# A nanobody interface on 6-carboxy-5,6,7,8-tetrahydropterin synthase

A leucine stands out from a loop of the target, 6-carboxy-5,6,7,8-tetrahydropterin synthase from Zetaproteobacteria, and the starting binder, a 119-residue nanobody, surrounds it with nonpolar side chains. All structures and effects on binding described here are predicted by computation, and none is measured.

Target sequence: MAIFELSIQTHFSAAHSLRDYPGDCARLHGHNWHVRLYVECEELDEIGLGIDYKIMKNELKAALEPWDHYNLNDVPPFDSINPSSENVARELYREMSRRLDDERIRVSRVEISETCTAKVTYRP

Starting nanobody sequence: EVQLVESGGGLVQPGGSLRLSCAASGRIDSNFILGWFRQAPGQEREFVALIFWAGGGTDYSDSAKGRFTISRDNAKNTVYLQMNSLKPEDTGVYFCAAQDLDDEDEMYWGQGTQVTVSS

Here is the predicted structure of the unmutated complex.
């Protein structure tokens, strides 16, 4: 059985700190966070698309907008859980699944990286 | 190339206030964060506050929360630190810093301004 997996990338800018973790005292702890969203489907629509990439991009940007240019520690749920890359990825997955999932398409995974050399992937 | 020049430091009594300014020259855009660090003699430089050059994001160290306020004036290319309820422990050299989020290794520093809190 073949599966189509579509992906898009964007970014947002945010600061964060991990509670109870001694961080680097000489850095401002802000990052451009790189995000890649993956959506899968087994069937294409009437015009041969899995999902319109513009729809994926617009919904992803909307989900990120409350985080963009803020300190994540002040934005729910990160006001109560540490805004680690793992927690950020899981929360973004849940929100994108809520926005995009239907009978035919499903969010499969989300990738988050704070740096160009390290990333976290969340999949259920 | 970003250059940062601090001003507004001085001598103040405990409980007093000071407002620091950091004038930036060069190109600062929405990918920057600016902030303040301080360093007492014989101590490591420590984070005080940051502000995103765009949007509403700020952050403070535990010692600064409730007493210090960071702000910006984009038209003047300037960041401010309003310091209220100053304590002797706040004494040190205050450095303005800038980070380009597109180049995580690049931090710009000012030369610092001395703040002294003593009776």
């Amino acid at each position: 059985m073949a599966i189509f997996e579509l992906s898009i990338q964007t970014h947002f800018s945010a600061a964060h700190s991990l509670r109870d973790y001694p961080g680097d005292c000489a850095r401002l702890h802000g990052h451009n966070w790189h995000v890649r969203l993956y959506v899968e489907c087994e069937e294409l629509d009437e015009i041969g698309l899995g999902i319109d990439y513009k729809i994926m991009k617009n919904e992803l940007k909307a989900a990120l907008e409350p985080w963009d240019h803020y300190n994540l520690n002040d934005v729910p749920p990160f006001d109560s859980i540490n805004p680690s890359s793992e927690n950020v990825a899981r929360e973004l997955y849940r929100e994108m699944s809520r926005r995009l999932d239907d009978e035919r398409i499903r969010v499969s995974r989300v990738e988050i990286s704070e740096t160009c050399t390290a990333k976290v992937t969340y999949r259920p | 190339e970003v250059q940062l020049v601090e001003s507004g430091g001085g001598l103040v009594q405990p409980g007093g206030s000071l407002r620091l300014s950091c004038a930036a020259s060069g190109r600062i855009d929405s990918n920057f964060i600016l902030g303040w660090f301080r360093q007492a003699p014989g101590q490591e430089r420590e984070f005080v506050a940051l502000i995103f050059w765009a949007g509403g994001g700020t952050d403070y160290s535990d010692s600064a929360k409730g007493r210090f306020t960071i702000s910006r004036d984009n038209a003047k290319n300037t960041v401010y630190l309003q310091m209220n309820s100053l304590k002797p422990e706040d004494t040190g050299v205050y450095f303005c810093a800038a980070q380009d989020l597109d180049d995580e290794d690049e931090m710009y520093w000012g030369q610092g301004t001395q703040v002294t809190v003593s009776s």

Numbering runs sequentially along each chain, without an antibody scheme. The leucine is target L28, met by binder I33, F37, F47 and M107. Binder CDR2 faces target S13 to A15 and H69 to N71, while CDR3 covers target G30 to N32. Each trial edits the running best, which is replaced only when a variant is predicted to bind better.

## The CDR2 and CDR3 contact patches

Trial 1 makes G56S in CDR2 and is predicted to be neutral. The glycine only grazes target H69 and Y70, and the serine grazes Y70 alone. The added hydroxyl finds no evident partner, and the starting design remains the running best.

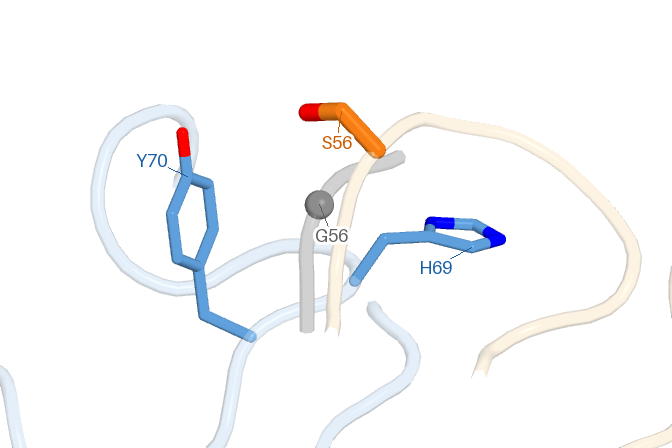
G56S beside target H69 and Y70, with the old side chain in gray, the new one in orange and target residues in blue. Dashes in these pictures mark polar contacts in a single prediction; the text counts only contacts that most of the models share.

In trial 2, the CDR3 edit L101H is expected to reduce affinity. The leucine lies against target S13, G30, H31 and N32, whereas the histidine variant cannot be placed reliably. A flat, polar ring may fit this surface less well than a branched hydrocarbon does.

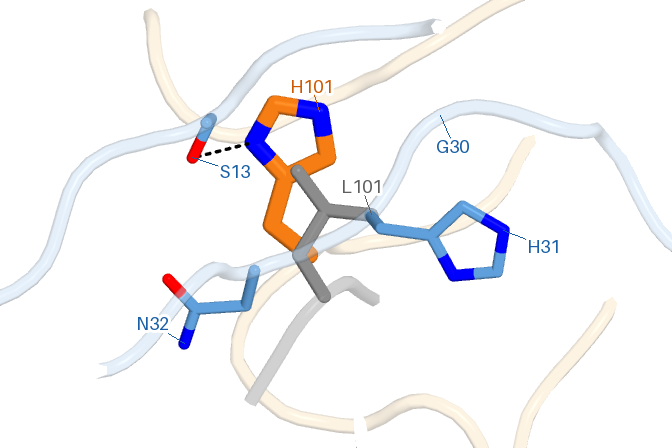
L101H with target S13, G30, H31 and N32.

Trial 3 introduces A97Y at the base of CDR3, an edit predicted to be harmful. The alanine just reaches target L28, and the variant has no dependable bound structure. Tyrosine is plausibly too large for the space available.

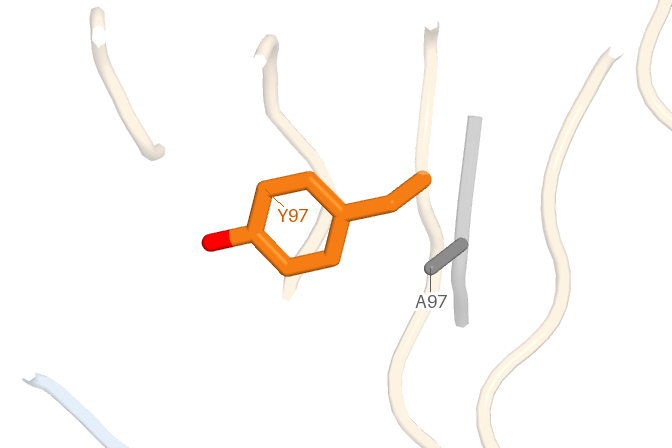
A97Y, with no target residue near enough to be drawn.

Trial 4 combines F52L + G55S in CDR2 and is predicted to diminish binding. Binder F52 spans target S13, A14, A15, H69 and Y70, while binder G55 brushes H69. The new contacts are uncertain. Leucine may cover less of the patch, or serine may constrain the loop, but the two effects cannot be separated.

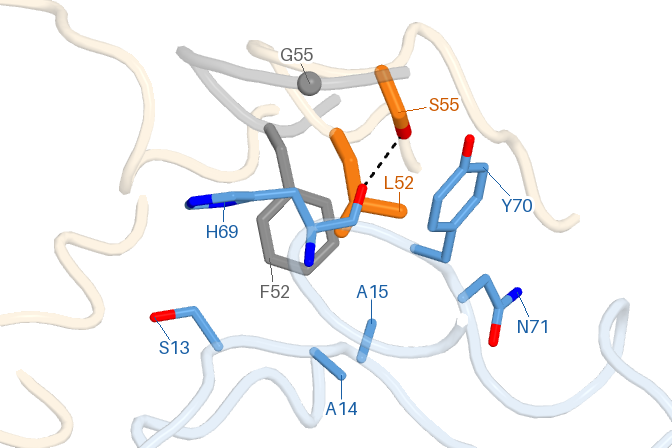
F52L + G55S with target S13 to A15 and H69 to N71.

The CDR2 edit L50I, in trial 5, is predicted to be deleterious. The leucine makes only marginal contact with target A15 and L28, and the variant's placement is unresolved. Such light contacts do not explain the loss, although isoleucine branches closer to the backbone and could disturb its neighbors.

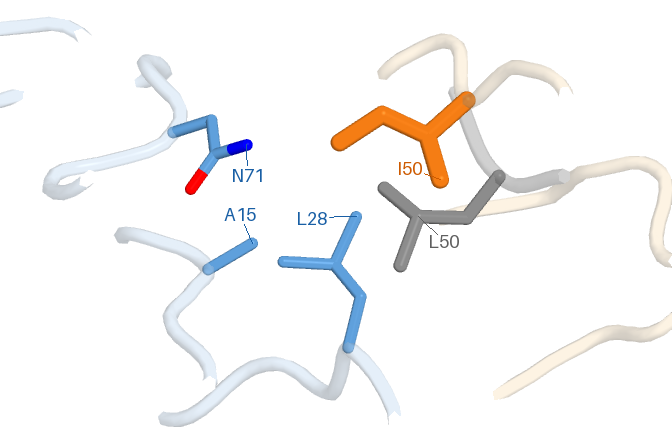
L50I near target A15, L28 and N71.

Trial 6 tests F52Y, which is expected to reduce affinity. The phenylalanine bridges the target segments around A14 and H69, and no trustworthy arrangement emerges for tyrosine. The only addition is a hydroxyl, which may be costly to accommodate between those segments.

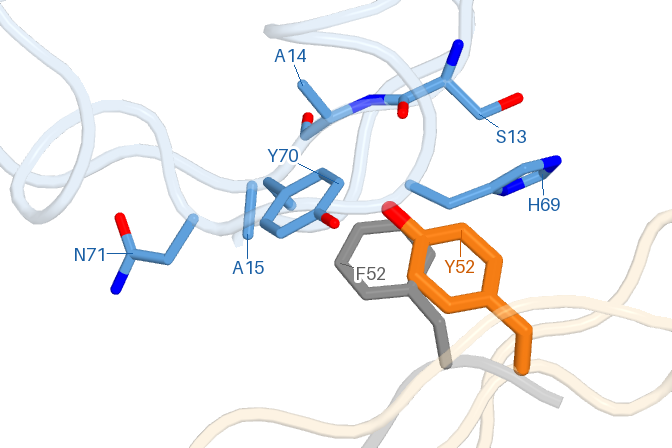
F52Y among target S13 to A15 and H69 to N71.

With F52W, trial 7 is predicted to diminish binding as well. Whether the indole keeps any of the phenylalanine's contacts is unclear. Together with the leucine and tyrosine variants, the result suggests a patch suited to the size and nonpolar edge of a plain phenyl ring.

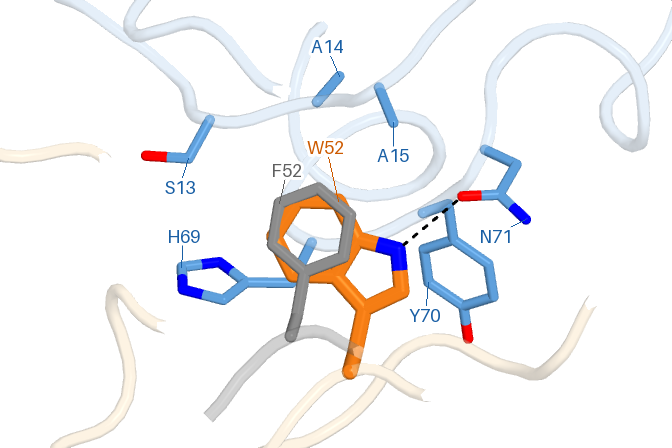
F52W among target S13 to A15 and H69 to N71.

Trial 8 pairs Q99S + L101F in CDR3, a combination predicted to be harmful. Binder Q99 hydrogen bonds to the backbone of target G30, which L101 also contacts. The variant yields no reliable geometry, but serine may be too short for that bond and phenylalanine too bulky for the adjoining surface. The starting design is still the running best.

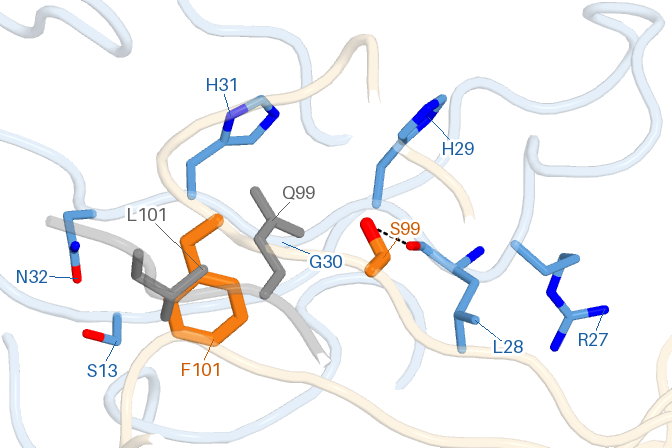
Q99S + L101F with target S13 and R27 to N32.

## Around target L28 and the flanking loops

Trial 9 makes L34F + A97V, in CDR1 and CDR3 respectively, and is predicted to boost binding. Valine rests against target L28, which alanine scarcely reaches, while binder M107 loses its contact with that leucine. Binder position 34 only skims L28 before and after. Given the tyrosine result, position 97 appears to accept a modest increase in nonpolar bulk, though this trial cannot apportion the gain. Both edits are carried forward.

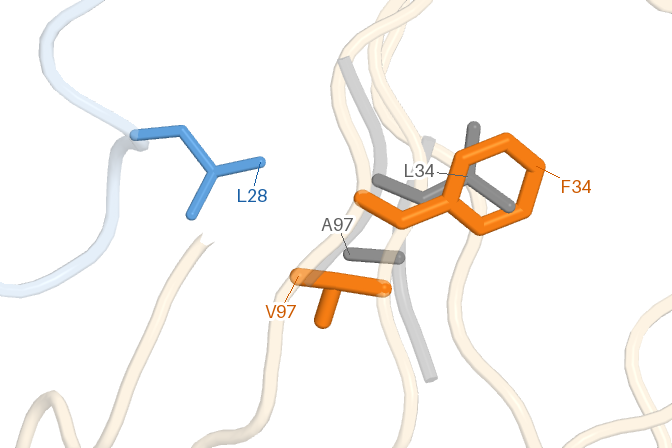
L34F + A97V with target L28.

In trial 10, G55L + T58F in CDR2 is predicted to be strongly deleterious. Both original residues are peripheral, with the glycine lightly touching target H69 and the threonine target N71 and D74. No credible bound arrangement is found for the variant, whose larger side chains may crowd or reshape the loop.

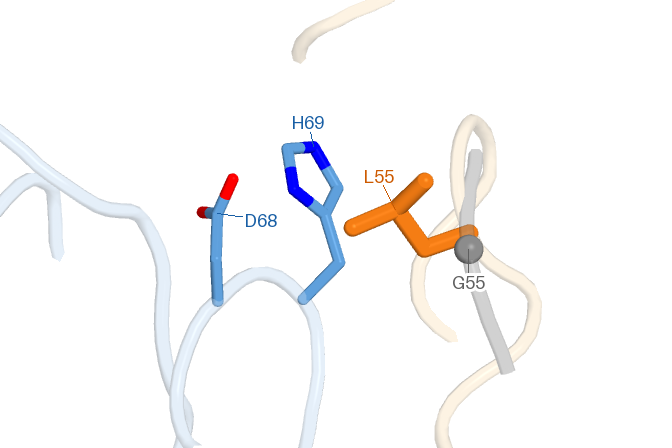
G55L near target D68 and H69, with the variant laid onto the earlier design's pose.

Trial 11 takes G55L alone, and it is expected to reduce affinity sharply. The new contacts are again unknown, but this edit suffices for a large loss without T58F. Because the glycine has so little contact with target H69, its value probably lies in its small size or in the backbone angles it permits.

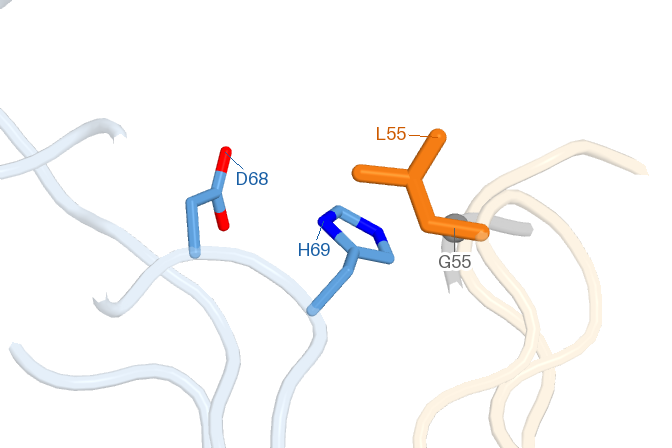
G55L beside target D68 and H69.

The CDR3 edit E104Y, in trial 12, is predicted to diminish binding. The glutamate hydrogen bonds to target R27 through its own backbone, as tyrosine could in principle also do. With the variant's position uncertain, the contacts offer no explanation, although losing a negative charge near an arginine may matter.

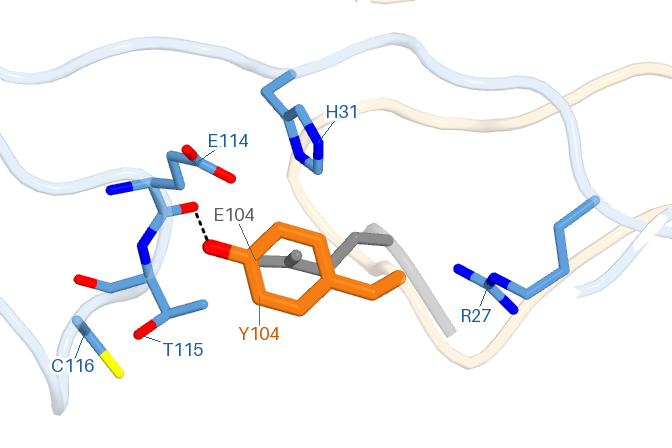
E104Y with target R27, H31, E114, T115 and C116.

## The polar edge at target N71 and D74

Trial 13 introduces D59S in CDR2 and is expected to enhance affinity greatly. The aspartate touches and hydrogen bonds to target N71. Serine keeps both interactions and adds a hydrogen bond to target D74, so the likely benefit is that a hydrogen bond donor replaces a negative charge near another carboxylate.

Elsewhere, binder Q99, M107 and W109 gain packing against target G30, L28 and A26, respectively, while the backbone bond between binder G57 and target H69 is lost. D59S joins the running best.

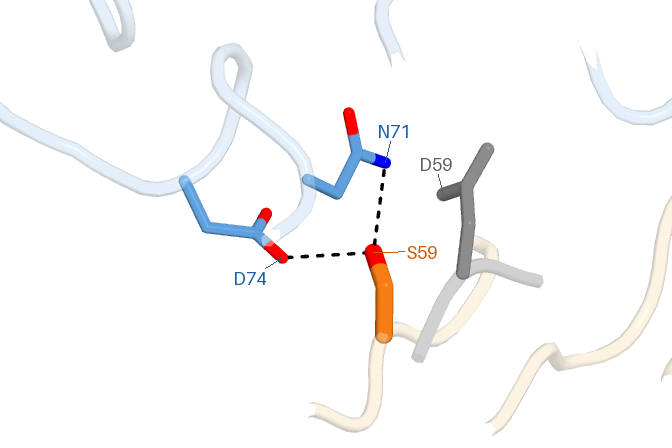
D59S with target N71 and D74.

## The nonpolar center and its borders

Trial 14 makes the reversion F34L, which is predicted to be harmful. The phenylalanine's faint contact with target L28 gives way to no consistent target contact, although binder L50 now meets L28 and binder Q99 meets target H29. F34 therefore seems to contribute in its own right, perhaps by supporting the binder's loops from within, and it is retained.

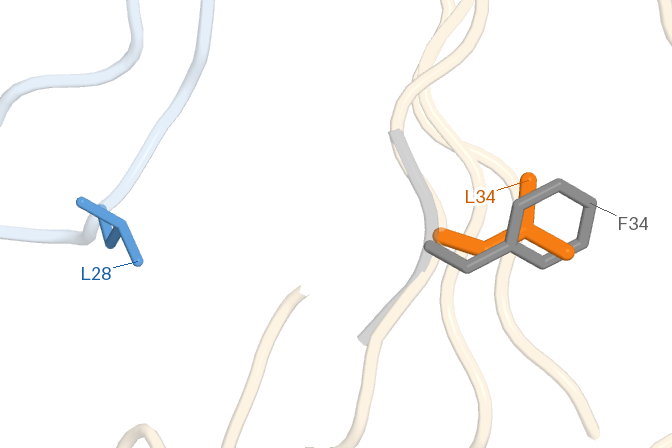
F34L with target L28.

In trial 15, F52Y + E104H is predicted to diminish binding severely. Tyrosine stays against target H69 and Y70 and hydrogen bonds to the backbones of A15 and Y70, but loses contact with A14. Histidine exchanges the bond to target R27 for contacts with H31 and T115.

Binder L101 gains a backbone bond to target N32, and binder L50 and W109 reach target L28 and R27, respectively. However, binder I33 and V97 release target L28, and binder F37 releases target A26. The new hydrogen bonds apparently fail to repay the disturbed packing. F52Y is already unfavorable alone, but each edit's share here is unknown.

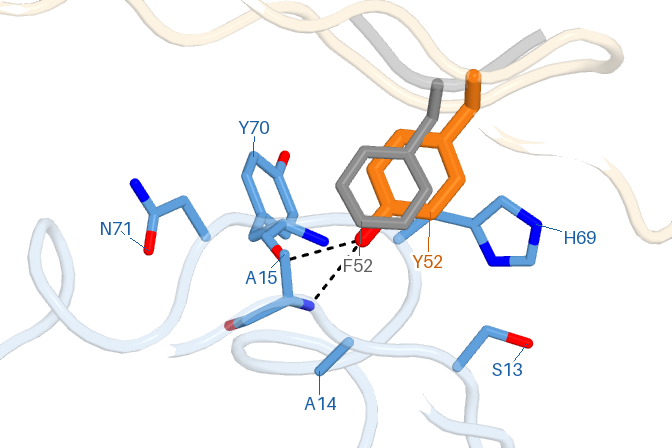
F52Y with target S13 to A15 and H69 to N71.

Trial 16 tests L50K and is predicted to be highly deleterious. The leucine sits at the fringe of target A15, L28 and N71, and the lysine variant cannot be positioned with confidence. Burying a charge beside nonpolar residues is a probable cost, while the earlier isoleucine result suggests that shape matters too.

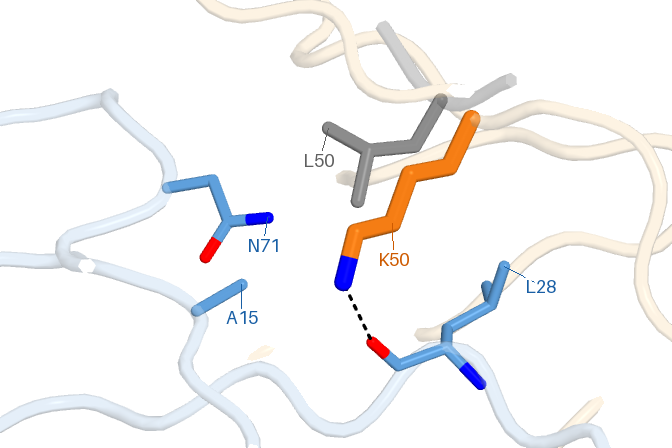
L50K near target A15, L28 and N71.

## The backbone of target L28 and the region near D74

Trial 17 combines T58P + M107Q, in CDR2 and CDR3, and is predicted to be beneficial. Glutamine preserves the methionine's contacts with target R27 and L28 and adds a hydrogen bond to the L28 backbone. Proline, like threonine, merely brushes target D74.

Binder R45 gains a bond to the backbone of target A26, and binder L50 settles against target L28 and N71, while binder I33 and W109 lose their respective contacts with L28 and A26. The amide's new bond is a plausible source of the gain, but proline may also stiffen CDR2, and neither is tested alone. Both enter the running best.

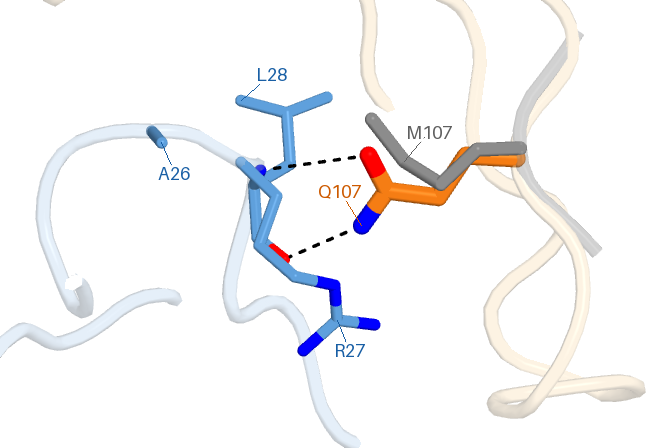
M107Q with target A26, R27 and L28.

Trial 18, S59D + Q107E, is expected to reduce affinity substantially. Aspartate keeps the interactions with target N71 but replaces the bond to target D74 with a close approach of like charges. Glutamate retains the contact with target R27 and the bond to the L28 backbone, yet loses packing against L28.

Also lost are the bonds from binder R45 to target A26 and from binder A54 to target H69, along with the contact of binder L50 with N71. Trial 13 points to repulsion at position 59 as a cause, leaving the role of Q107E unsettled. Neither edit is kept.

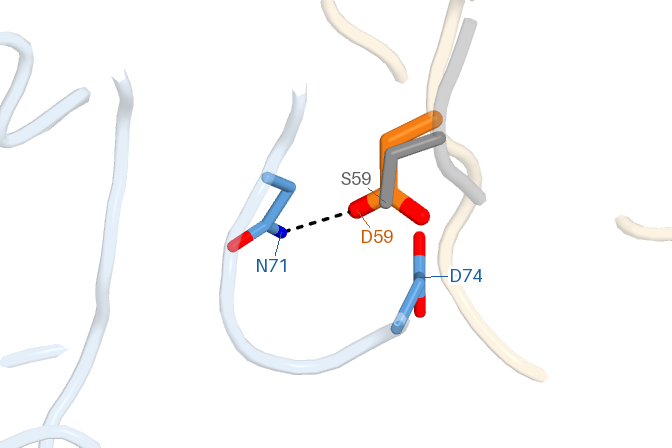
S59D with target N71 and D74.

## The interface as a whole

The best design overall comes from trial 17 and carries L34F + T58P + D59S + A97V + M107Q. Together these edits are predicted to boost binding greatly over the start, and the interface is modelled with confidence.

Final nanobody sequence: EVQLVESGGGLVQPGGSLRLSCAASGRIDSNFIFGWFRQAPGQEREFVALIFWAGGGPSYSDSAKGRFTISRDNAKNTVYLQMNSLKPEDTGVYFCVAQDLDDEDEQYWGQGTQVTVSS

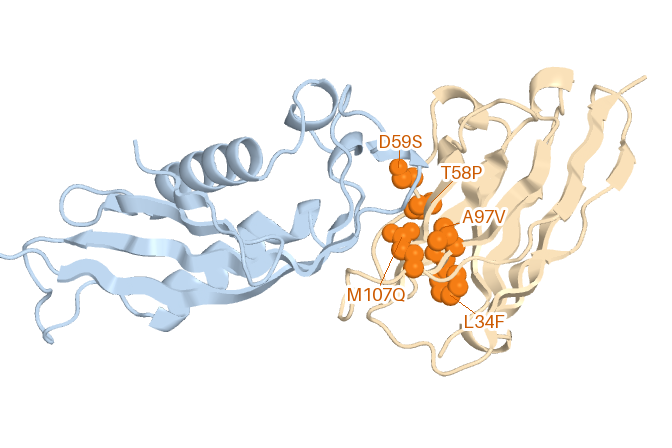
The whole final complex, with the target in pale blue, the binder in pale orange and side chains that differ from the start as orange spheres.

The predictions favor a binder that encloses target L28 with well-fitted nonpolar side chains, here F37, L50 and V97, with F34 probably assisting indirectly. Around this center, they favor polar side chains long enough to reach the target's backbone: binder R45, Q107 and Q99 bond to target A26, L28 and G30, respectively. Further along CDR3, L101 covers target G30 and H31, while binder D102 and E104 supply hydrogen bonds in the region of target H31 and N32.

In CDR2, the preference is for phenylalanine at 52 against target A14, H69 and Y70, and for glycine at 55, between binder A54 and G57, whose backbones both bond to target H69 in the final complex. Position 59 is best served by a small, neutral side chain that can hydrogen bond to target N71 and D74.

The predictions argue most strongly against a negative charge at binder position 59, lysine at 50 and leucine at 55. They also disfavor isoleucine at 50, a larger or more polar ring at 52, and the ring-bearing replacements tried at 97, 101 and 104.